Interviewer: The target is CymR, an HTH-type transcriptional regulator from Bacillota: MKISTKGRYGLMLMVDLAAGDGKTPTSLKTVAERQSLSEHYLEQLIAPLRNAGLVKSIRGAYGGYILARPKTEITVKDIILTLEGPLTLVDQDVEDGLDELWDRLRQAILSVMESVTLQDLVDMKHRSEGTYMFYI

The starting design is an 86-residue minibinder: SELRKRLIDEYFDGREAAVNARFERQFDGLLAKVKARRAADGEPDTGESMANLVNSFPDLRAERDRLMDEYADAIEKVKRDRKAAQ

Modelled complex:
């Protein structure tokens, strides 16, 4: 199983929103410029995230998106399952007698994804950027 | 050198802009199809997002998914090529 580019860009979008102060909305145009991605593409990512209650829209001239829940309570699992749907390791019609193995692997992956919060991702990115800043 | 870095950045900025512009045009075409089908069905404009509206038409939903996959592949290739050139 491989996290698709869509899943990875969805994580990048959520980290971008989480890096703000949680009160100032961020427009998709601003995110598109920062990430060098299509605004239409980001609209298609954010719609299911909004429908799942992970982000909310703010209307008006200074509108945009903010997180709908604290970034300490949003997990990688929440984001990836919203964007990718159910995790499957083998096709459901495979009859190899190894269903228990595939279920154990699936649960292990889901457990890791549930253990990592959006706050953790922000901290990981901050440490990476801080490493380069302090190296000089 | 600083000139070499700027030329590399300009080249790949142009490639990214082209990929983004192509997807924006393709997606605008898809949105026009959704709008046309809703008008033909007599559906009022509910203010619902176009992302939700395309889901009501399975063939257009499949087209959206294909366009998104193709875009993701194309833009990721440009970003990889930029990294390799630096």
């Amino acid at each position: 199983m491989k996290i698709s580019t869509k899943g990875r860009y969805g994580l990048m979008l959520m980290v971008d929103l989480a890096a703000g102060d949680g009160k100032t909305p961020t427009s998709l145009k601003t995110v598109a410029e920062r990430q060098s991605l299509s605004e239409h593409y980001l609209e298609q990512l954010i719609a299911p995230l909004r429908n799942a209650g992970l982000v909310k829209s703010i209307r008006g001239a200074y509108g945009g998106y903010i997180l709908a829940r604290p970034k300490t309570e949003i997990t990688v699992k929440d984001i990836i399952l919203t964007l990718e749907g159910p995790l499957t390791l083998v096709d459901q019609d495979v009859e190899d007698g190894l269903d228990e193995l595939w279920d154990r692997l699936r649960q292990a992956i889901l457990s890791v994804m549930e253990s990592v919060t959006l706050q953790d991702l922000v901290d990981m990115k901050h440490r990476s950027e801080g490493t380069y800043m302090f190296y000089i | 050198s600083e000139l070499r870095k700027r030329l590399i950045d300009e080249y790949f900025d142009g490639r990214e802009a082209a990929v983004n512009a192509r997807f924006e045009r393709q997606f605008d075409g898809l949105l026009a199809k959704v709008k046309a089908r809703r008008a033909a069905d007599g559906e009022p404009d509910t203010g619902e997002s176009m992302a939700n509206l395309v889901n009501s038409f399975p063939d257009l939903r499949a087209e959206r998914d294909r366009l998104m996959d193709e875009y993701a592949d194309a833009i990721e290739k440009v970003k990889r090529d930029r990294k390799a050139a630096q």

Where do they meet?

Designer: Binder helices 1 and 3 lie against the target stretch that includes Ser38, His40, Tyr41 and Gln44. Helix 3 also reaches target Thr5, Arg8 and Tyr9, while helix 2 sits by target Asn51. Every structure and outcome here is a computed prediction, untested by experiment. Each variant is compared with the parent sequence, the best so far, and a replacement is carried forward only if it ranks higher.

Interviewer: Binder Phe23, in helix 1, rests against target Ser38, His40 and Tyr41. True or false: tryptophan in place of Phe23 costs some binding.

Designer: False; predicted binding is retained. Tryptophan lies against target Tyr41 and Gln44. Binder Glu24 and Asp28 lose hydrogen bonds around target His40, while binder Asp69 gains a salt bridge to target Lys6, so the changes may cancel.

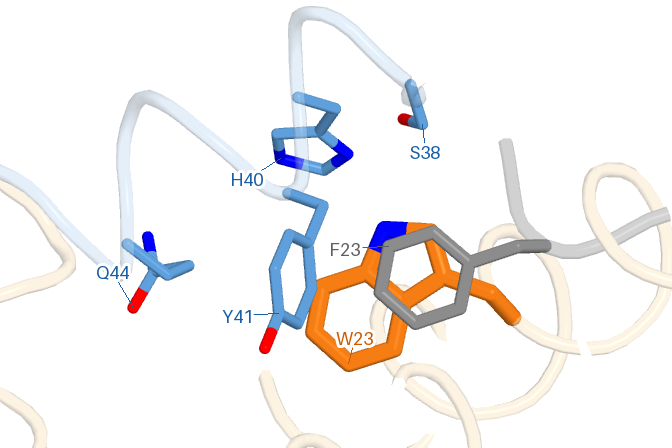
Tryptophan (orange) in place of Phe23 (gray), with target Ser38, His40, Tyr41 and Gln44 (blue). Here and below, any dashes link polar atoms that lie close in one sampled model; the discussion ignores those that don't recur across predictions.

Interviewer: Binder Ala51, in helix 2, grazes target Gln44 and Ala47. Would serine in its place give a firmer hold?

Designer: No, the modelled hold is about as firm as before. Serine donates or accepts a hydrogen bond with target Gln44, which perhaps only makes up for bonds to water.

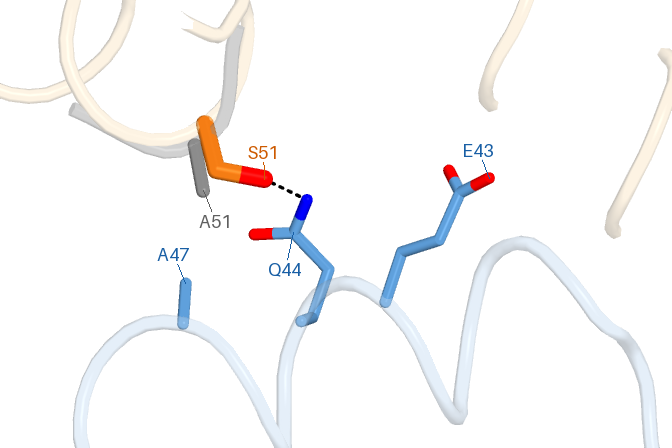
Serine in place of Ala51, with target Glu43, Gln44 and Ala47.

Interviewer: Binder Tyr71, in helix 3, lies against target Ser38 and Tyr41 and hydrogen-bonds to that serine's backbone. Where does lysine in place of Tyr71 land relative to the parent sequence?

Designer: Far below it, with no reliable binding arrangement predicted. A flexible, charged side chain probably stands in poorly for the ring's nonpolar surface.

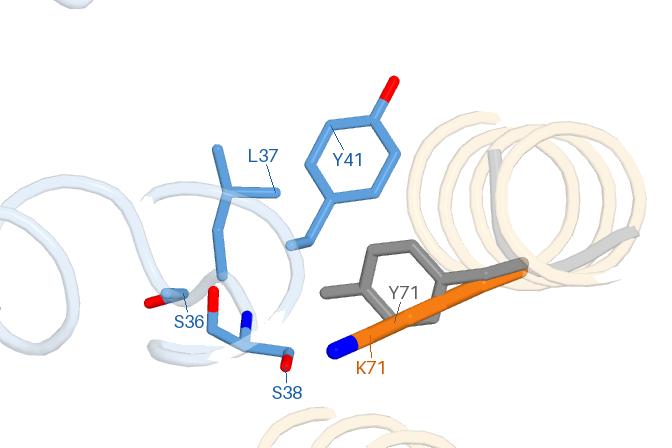
Lysine in place of Tyr71, laid onto the parent's pose, with target Ser38 and Tyr41.

Interviewer: Does isoleucine in place of the same Tyr71 reduce the hold?

Designer: No, the predicted hold is essentially unaffected. Isoleucine keeps contact with target Tyr41, though the backbone bond goes. Elsewhere, binder Glu24 loses its backbone bonds, while binder Glu16, Asn20 and Asp65 gain polar contacts. Nonpolar packing, with those adjustments, seems to suffice.

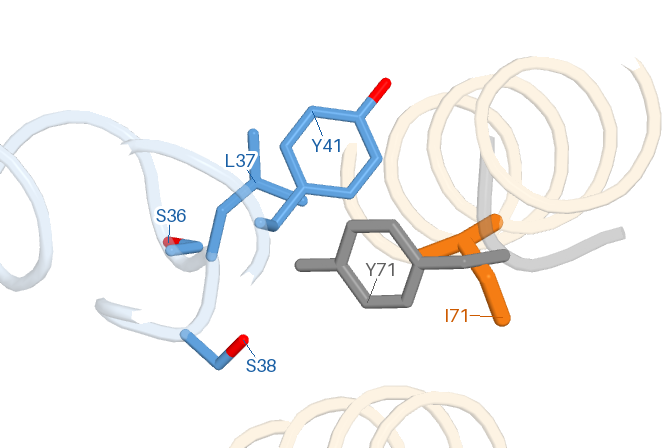
Isoleucine in place of Tyr71, with target Ser36, Leu37, Ser38 and Tyr41.

Interviewer: True or false: phenylalanine in place of Tyr71 costs some binding.

Designer: True, predicted binding falls. The ring meets target Leu37, Ser38 and Tyr41 but cannot make the backbone bond, and binder Ile75 loses touch with target Leu37. The missing hydroxyl alone cannot be the reason, since isoleucine lacks it too. The contacts leave the difference unresolved.

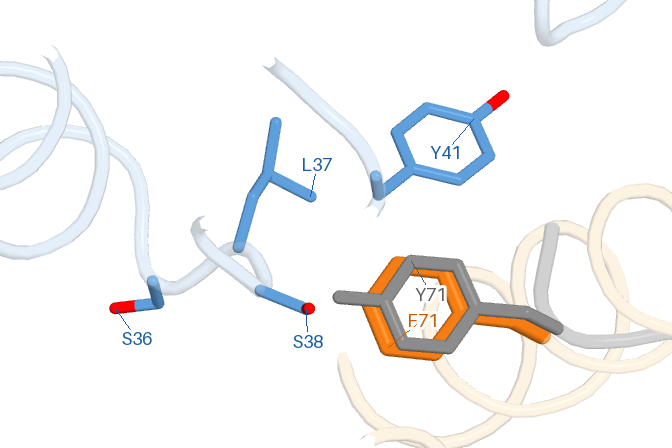
Phenylalanine in place of Tyr71, with target Leu37, Ser38 and Tyr41.

Interviewer: Binder Asn52, in helix 2, hydrogen-bonds to target Asn51. Would histidine in place of Asn52 hold more firmly?

Designer: No, about as firmly, by prediction. Histidine finds no steady partner, and binder Glu16 gains a hydrogen bond to target Ser36. The original bond may contribute little.

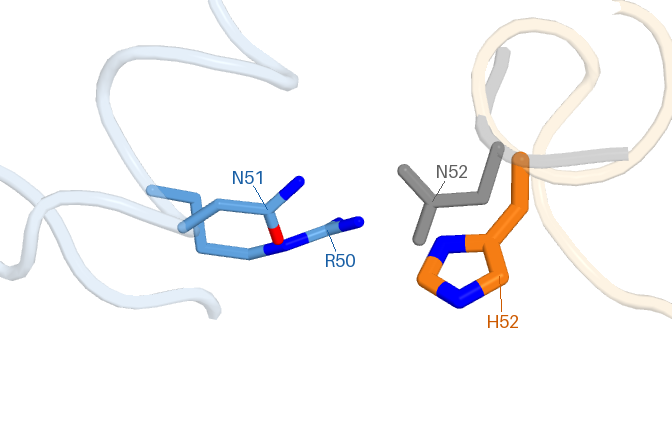
Histidine in place of Asn52, with target Arg50 and Asn51.

Interviewer: Binder Met68, in helix 3, nestles against target Tyr41 and Gln44. Where does asparagine in place of Met68 land?

Designer: Far below the parent sequence, and the prediction cannot place the binder with confidence. A short, polar side chain likely leaves methionine's packing space unfilled.

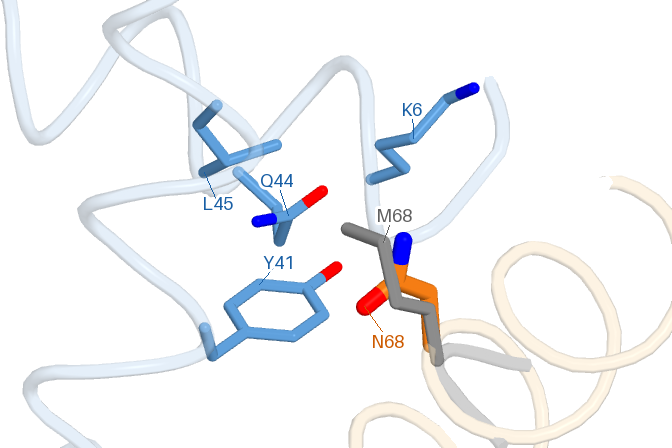
Asparagine in place of Met68, laid onto the parent's pose, with target Lys6, Tyr41, Gln44 and Leu45.

Interviewer: Binder Phe27, in helix 1, presses against target His40 and Gln44. Does valine in place of Phe27 weaken the hold?

Designer: Yes, the computed hold is reduced. Valine only brushes target Gln44 and no longer reaches His40, so it appears too short to cover this patch.

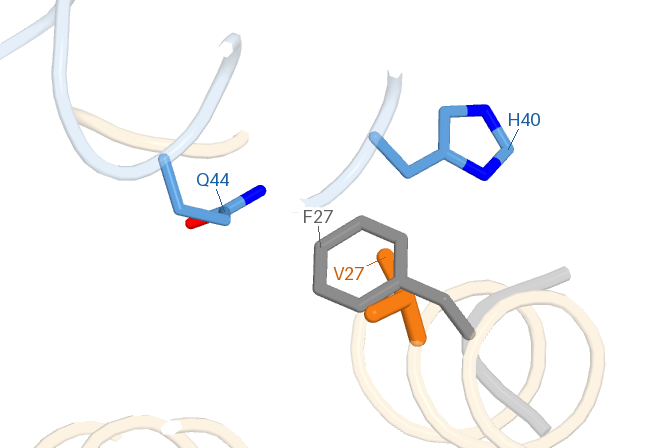
Valine in place of Phe27, with target His40 and Gln44.

Interviewer: Binder Ser49, in a loop, just reaches target Arg50. True or false: threonine in place of Ser49 costs binding.

Designer: False; binding is expected to be retained. Threonine's contact is equally faint. Binder Asn52 loses its bond to target Asn51, again suggesting that this bond matters little.

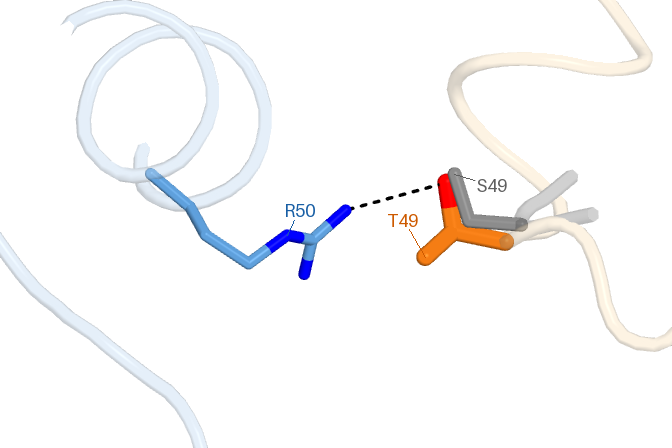
Threonine in place of Ser49, with target Arg50.

Interviewer: Would methionine in place of Phe27, the ring against target His40 and Gln44, give a firmer hold?

Designer: Yes, the predicted hold is firmer, and this variant becomes the parent sequence. Methionine touches the same residues, so the contacts alone don't explain the gain. It has the reach valine lacks, and may mould to the surface better than a rigid ring.

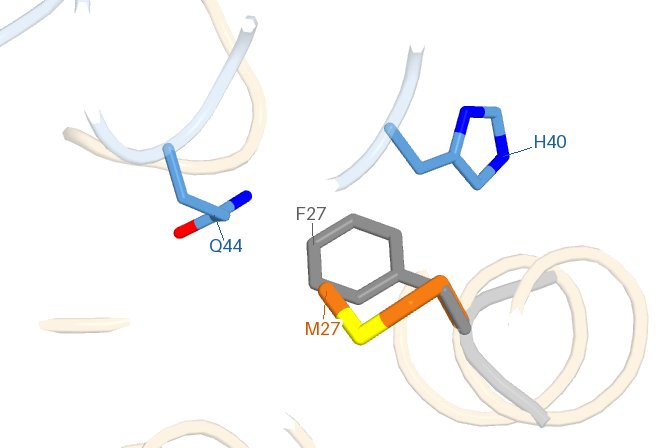
Methionine in place of Phe27, with target His40 and Gln44.

Interviewer: Where does tyrosine in place of Asn52, the partner of target Asn51, land against this new parent?

Designer: On par in the predictions. Tyrosine merely skims target Asn51, and binder Ile75 slips off target Leu37. The extra bulk apparently finds nothing useful to cover.

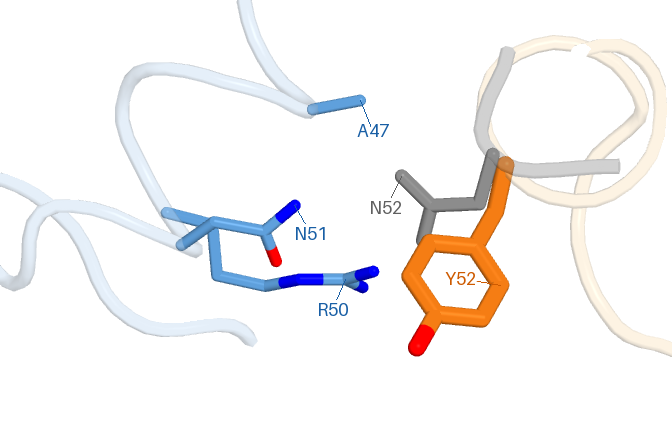
Tyrosine in place of Asn52, with target Ala47, Arg50 and Asn51.

Interviewer: Does leucine in place of Met68, which sits against target Tyr41 and Gln44, reduce the hold?

Designer: Yes, the modelled hold weakens. Leucine keeps both partners, but binder Ala51, which rests against target Gln44 in this parent, loses that contact. A branched side chain may fit less well than methionine's slender one, though both are nonpolar.

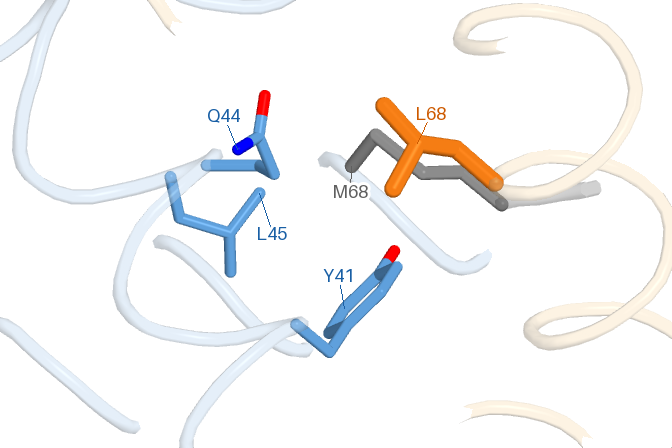
Leucine in place of Met68, with target Tyr41, Gln44 and Leu45.

Interviewer: Binder Ala72, in helix 3, touches target Thr5. True or false: phenylalanine in place of Ala72 costs binding.

Designer: True, and the predicted loss is large. No trustworthy complex emerges. The helix probably approaches the target too closely here to admit a ring.

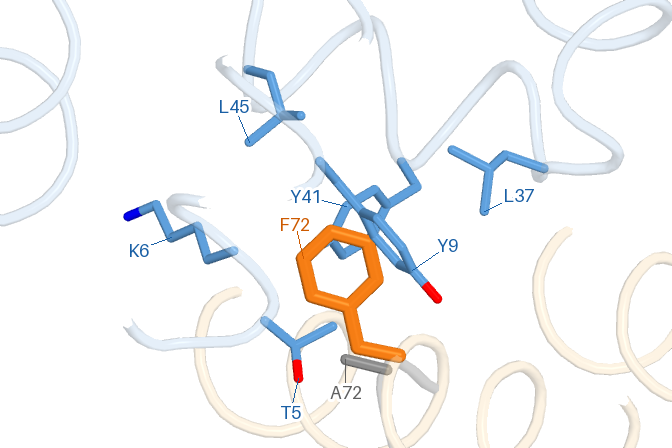
Phenylalanine in place of Ala72, laid onto the parent's pose, with target Thr5, Lys6, Tyr9 and Tyr41.

Interviewer: Would tyrosine in place of Met68, beside target Tyr41 and Gln44, hold more firmly?

Designer: No, far less firmly by prediction, with no dependable placement of the binder. The ring is likely too bulky. Together with asparagine and leucine, this suggests that both shape and nonpolar character matter here.

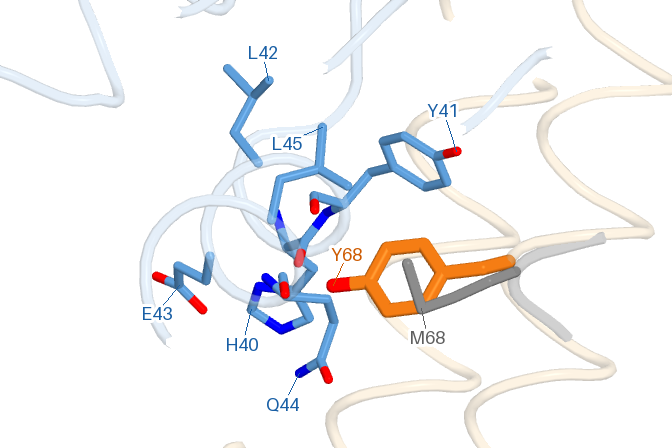
Tyrosine in place of Met68, laid onto the parent's pose, with target Tyr41, Gln44 and Leu45.

Interviewer: Binder Tyr71 still contacts target Ser38 and Tyr41. Where does asparagine in its place land?

Designer: Far below the parent sequence. The binder is predicted to sit differently, with asparagine hardly reaching target Tyr41. Like lysine, it probably lacks the nonpolar packing that tyrosine or isoleucine supplies.

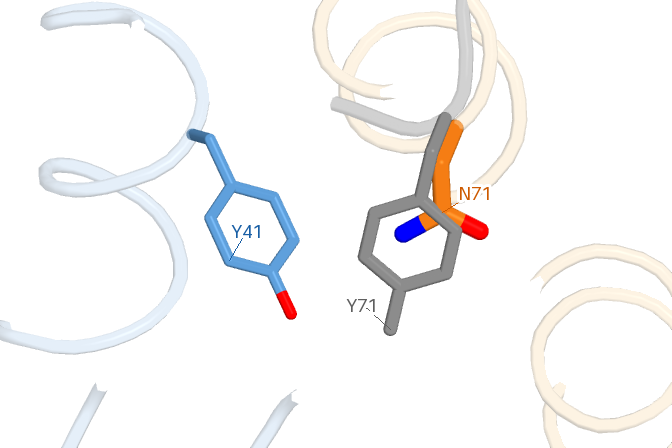
Asparagine in place of Tyr71, with the parent laid onto the new pose beside target Tyr41.

Interviewer: Does arginine in place of Ala51, which rests against target Gln44, reduce the hold?

Designer: Yes, the predicted hold drops. The binder takes a different pose, in which the arginine lies near target Lys125, another positive charge. The long side chain may not fit the original site, and the new one appears to bring repulsion.

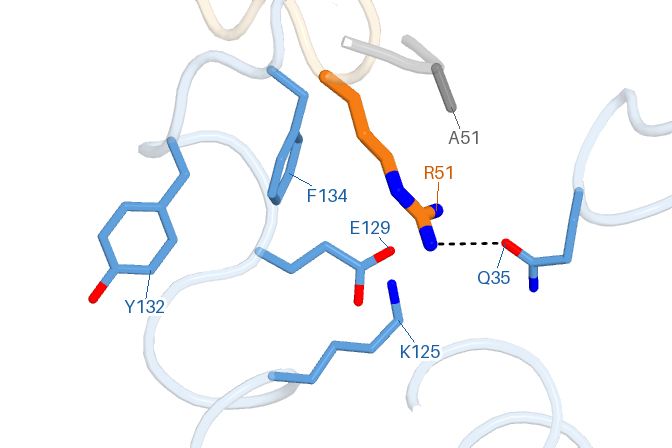
Arginine in place of Ala51, with the parent laid onto the new pose beside target Lys125, Glu129 and Tyr132.

Interviewer: Binder Leu31, in helix 1, has no consistent contact with the target. True or false: tyrosine in place of Leu31 costs binding.

Designer: False; it gains predicted binding and joins Met27 in the parent sequence. Tyrosine hydrogen-bonds to target Gln44. Its length and polar tip seem to bring an idle position into the interface.

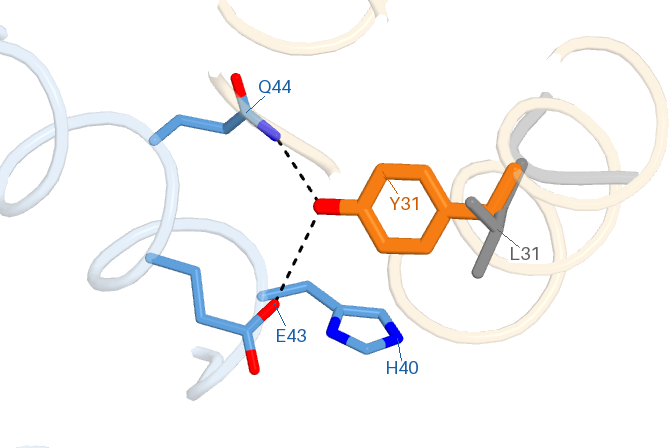
Tyrosine in place of Leu31, with target His40, Glu43 and Gln44.

Interviewer: Would aspartate in place of Asn52, which bonds to target Asn51, give a firmer hold?

Designer: Yes, the computed hold is firmer, and the replacement is kept. Aspartate preserves that bond and adds a salt bridge to target Arg50. Binder Asn20 picks up target Leu37, while binder Ile75 and Lys79 lose their contacts. The negative charge is the likely benefit, since histidine and tyrosine brought no gain.

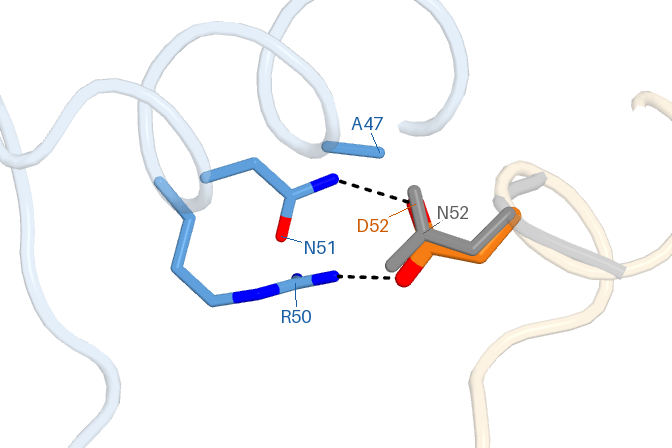
Aspartate in place of Asn52, with target Ala47, Arg50 and Asn51.

Interviewer: Which design is best overall?

Designer: The one combining Met27, Tyr31 and Asp52. It ranks far above the start, and its interface is predicted with confidence: SELRKRLIDEYFDGREAAVNARFERQMDGLYAKVKARRAADGEPDTGESMADLVNSFPDLRAERDRLMDEYADAIEKVKRDRKAAQ

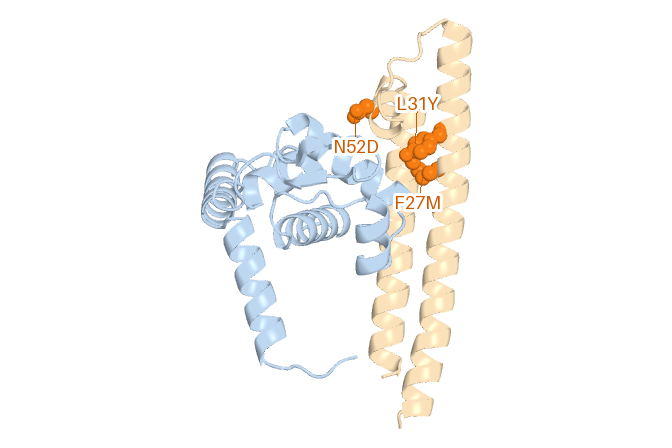
The final complex, with the target pale blue, the binder pale orange, and binder Met27, Tyr31 and Asp52 as orange spheres.

Interviewer: What does this target want from a binder?

Designer: The predictions favor closely fitted packing around target His40, Tyr41 and Gln44. On binder helix 3, that means methionine at 68, a small residue such as alanine at 72, and tyrosine or isoleucine at 71. On helix 1, they favor methionine at 27 and tyrosine at 31, and accept either phenylalanine or tryptophan at 23.

Polar contacts surround that core. Aspartate is favored at binder position 52, opposite target Arg50. Binder Glu24 and Asp28 bond to target His40, binder Arg64 to target Gln44, and binder Glu76 to target Arg8 and Tyr9, although no variant tests those positions directly.

The predictions argue against rings at binder positions 68 and 72, asparagine or leucine at 68, and lysine, asparagine or phenylalanine at 71. They also disfavor a side chain as short as valine at 27, and arginine at 51, where alanine or serine fits.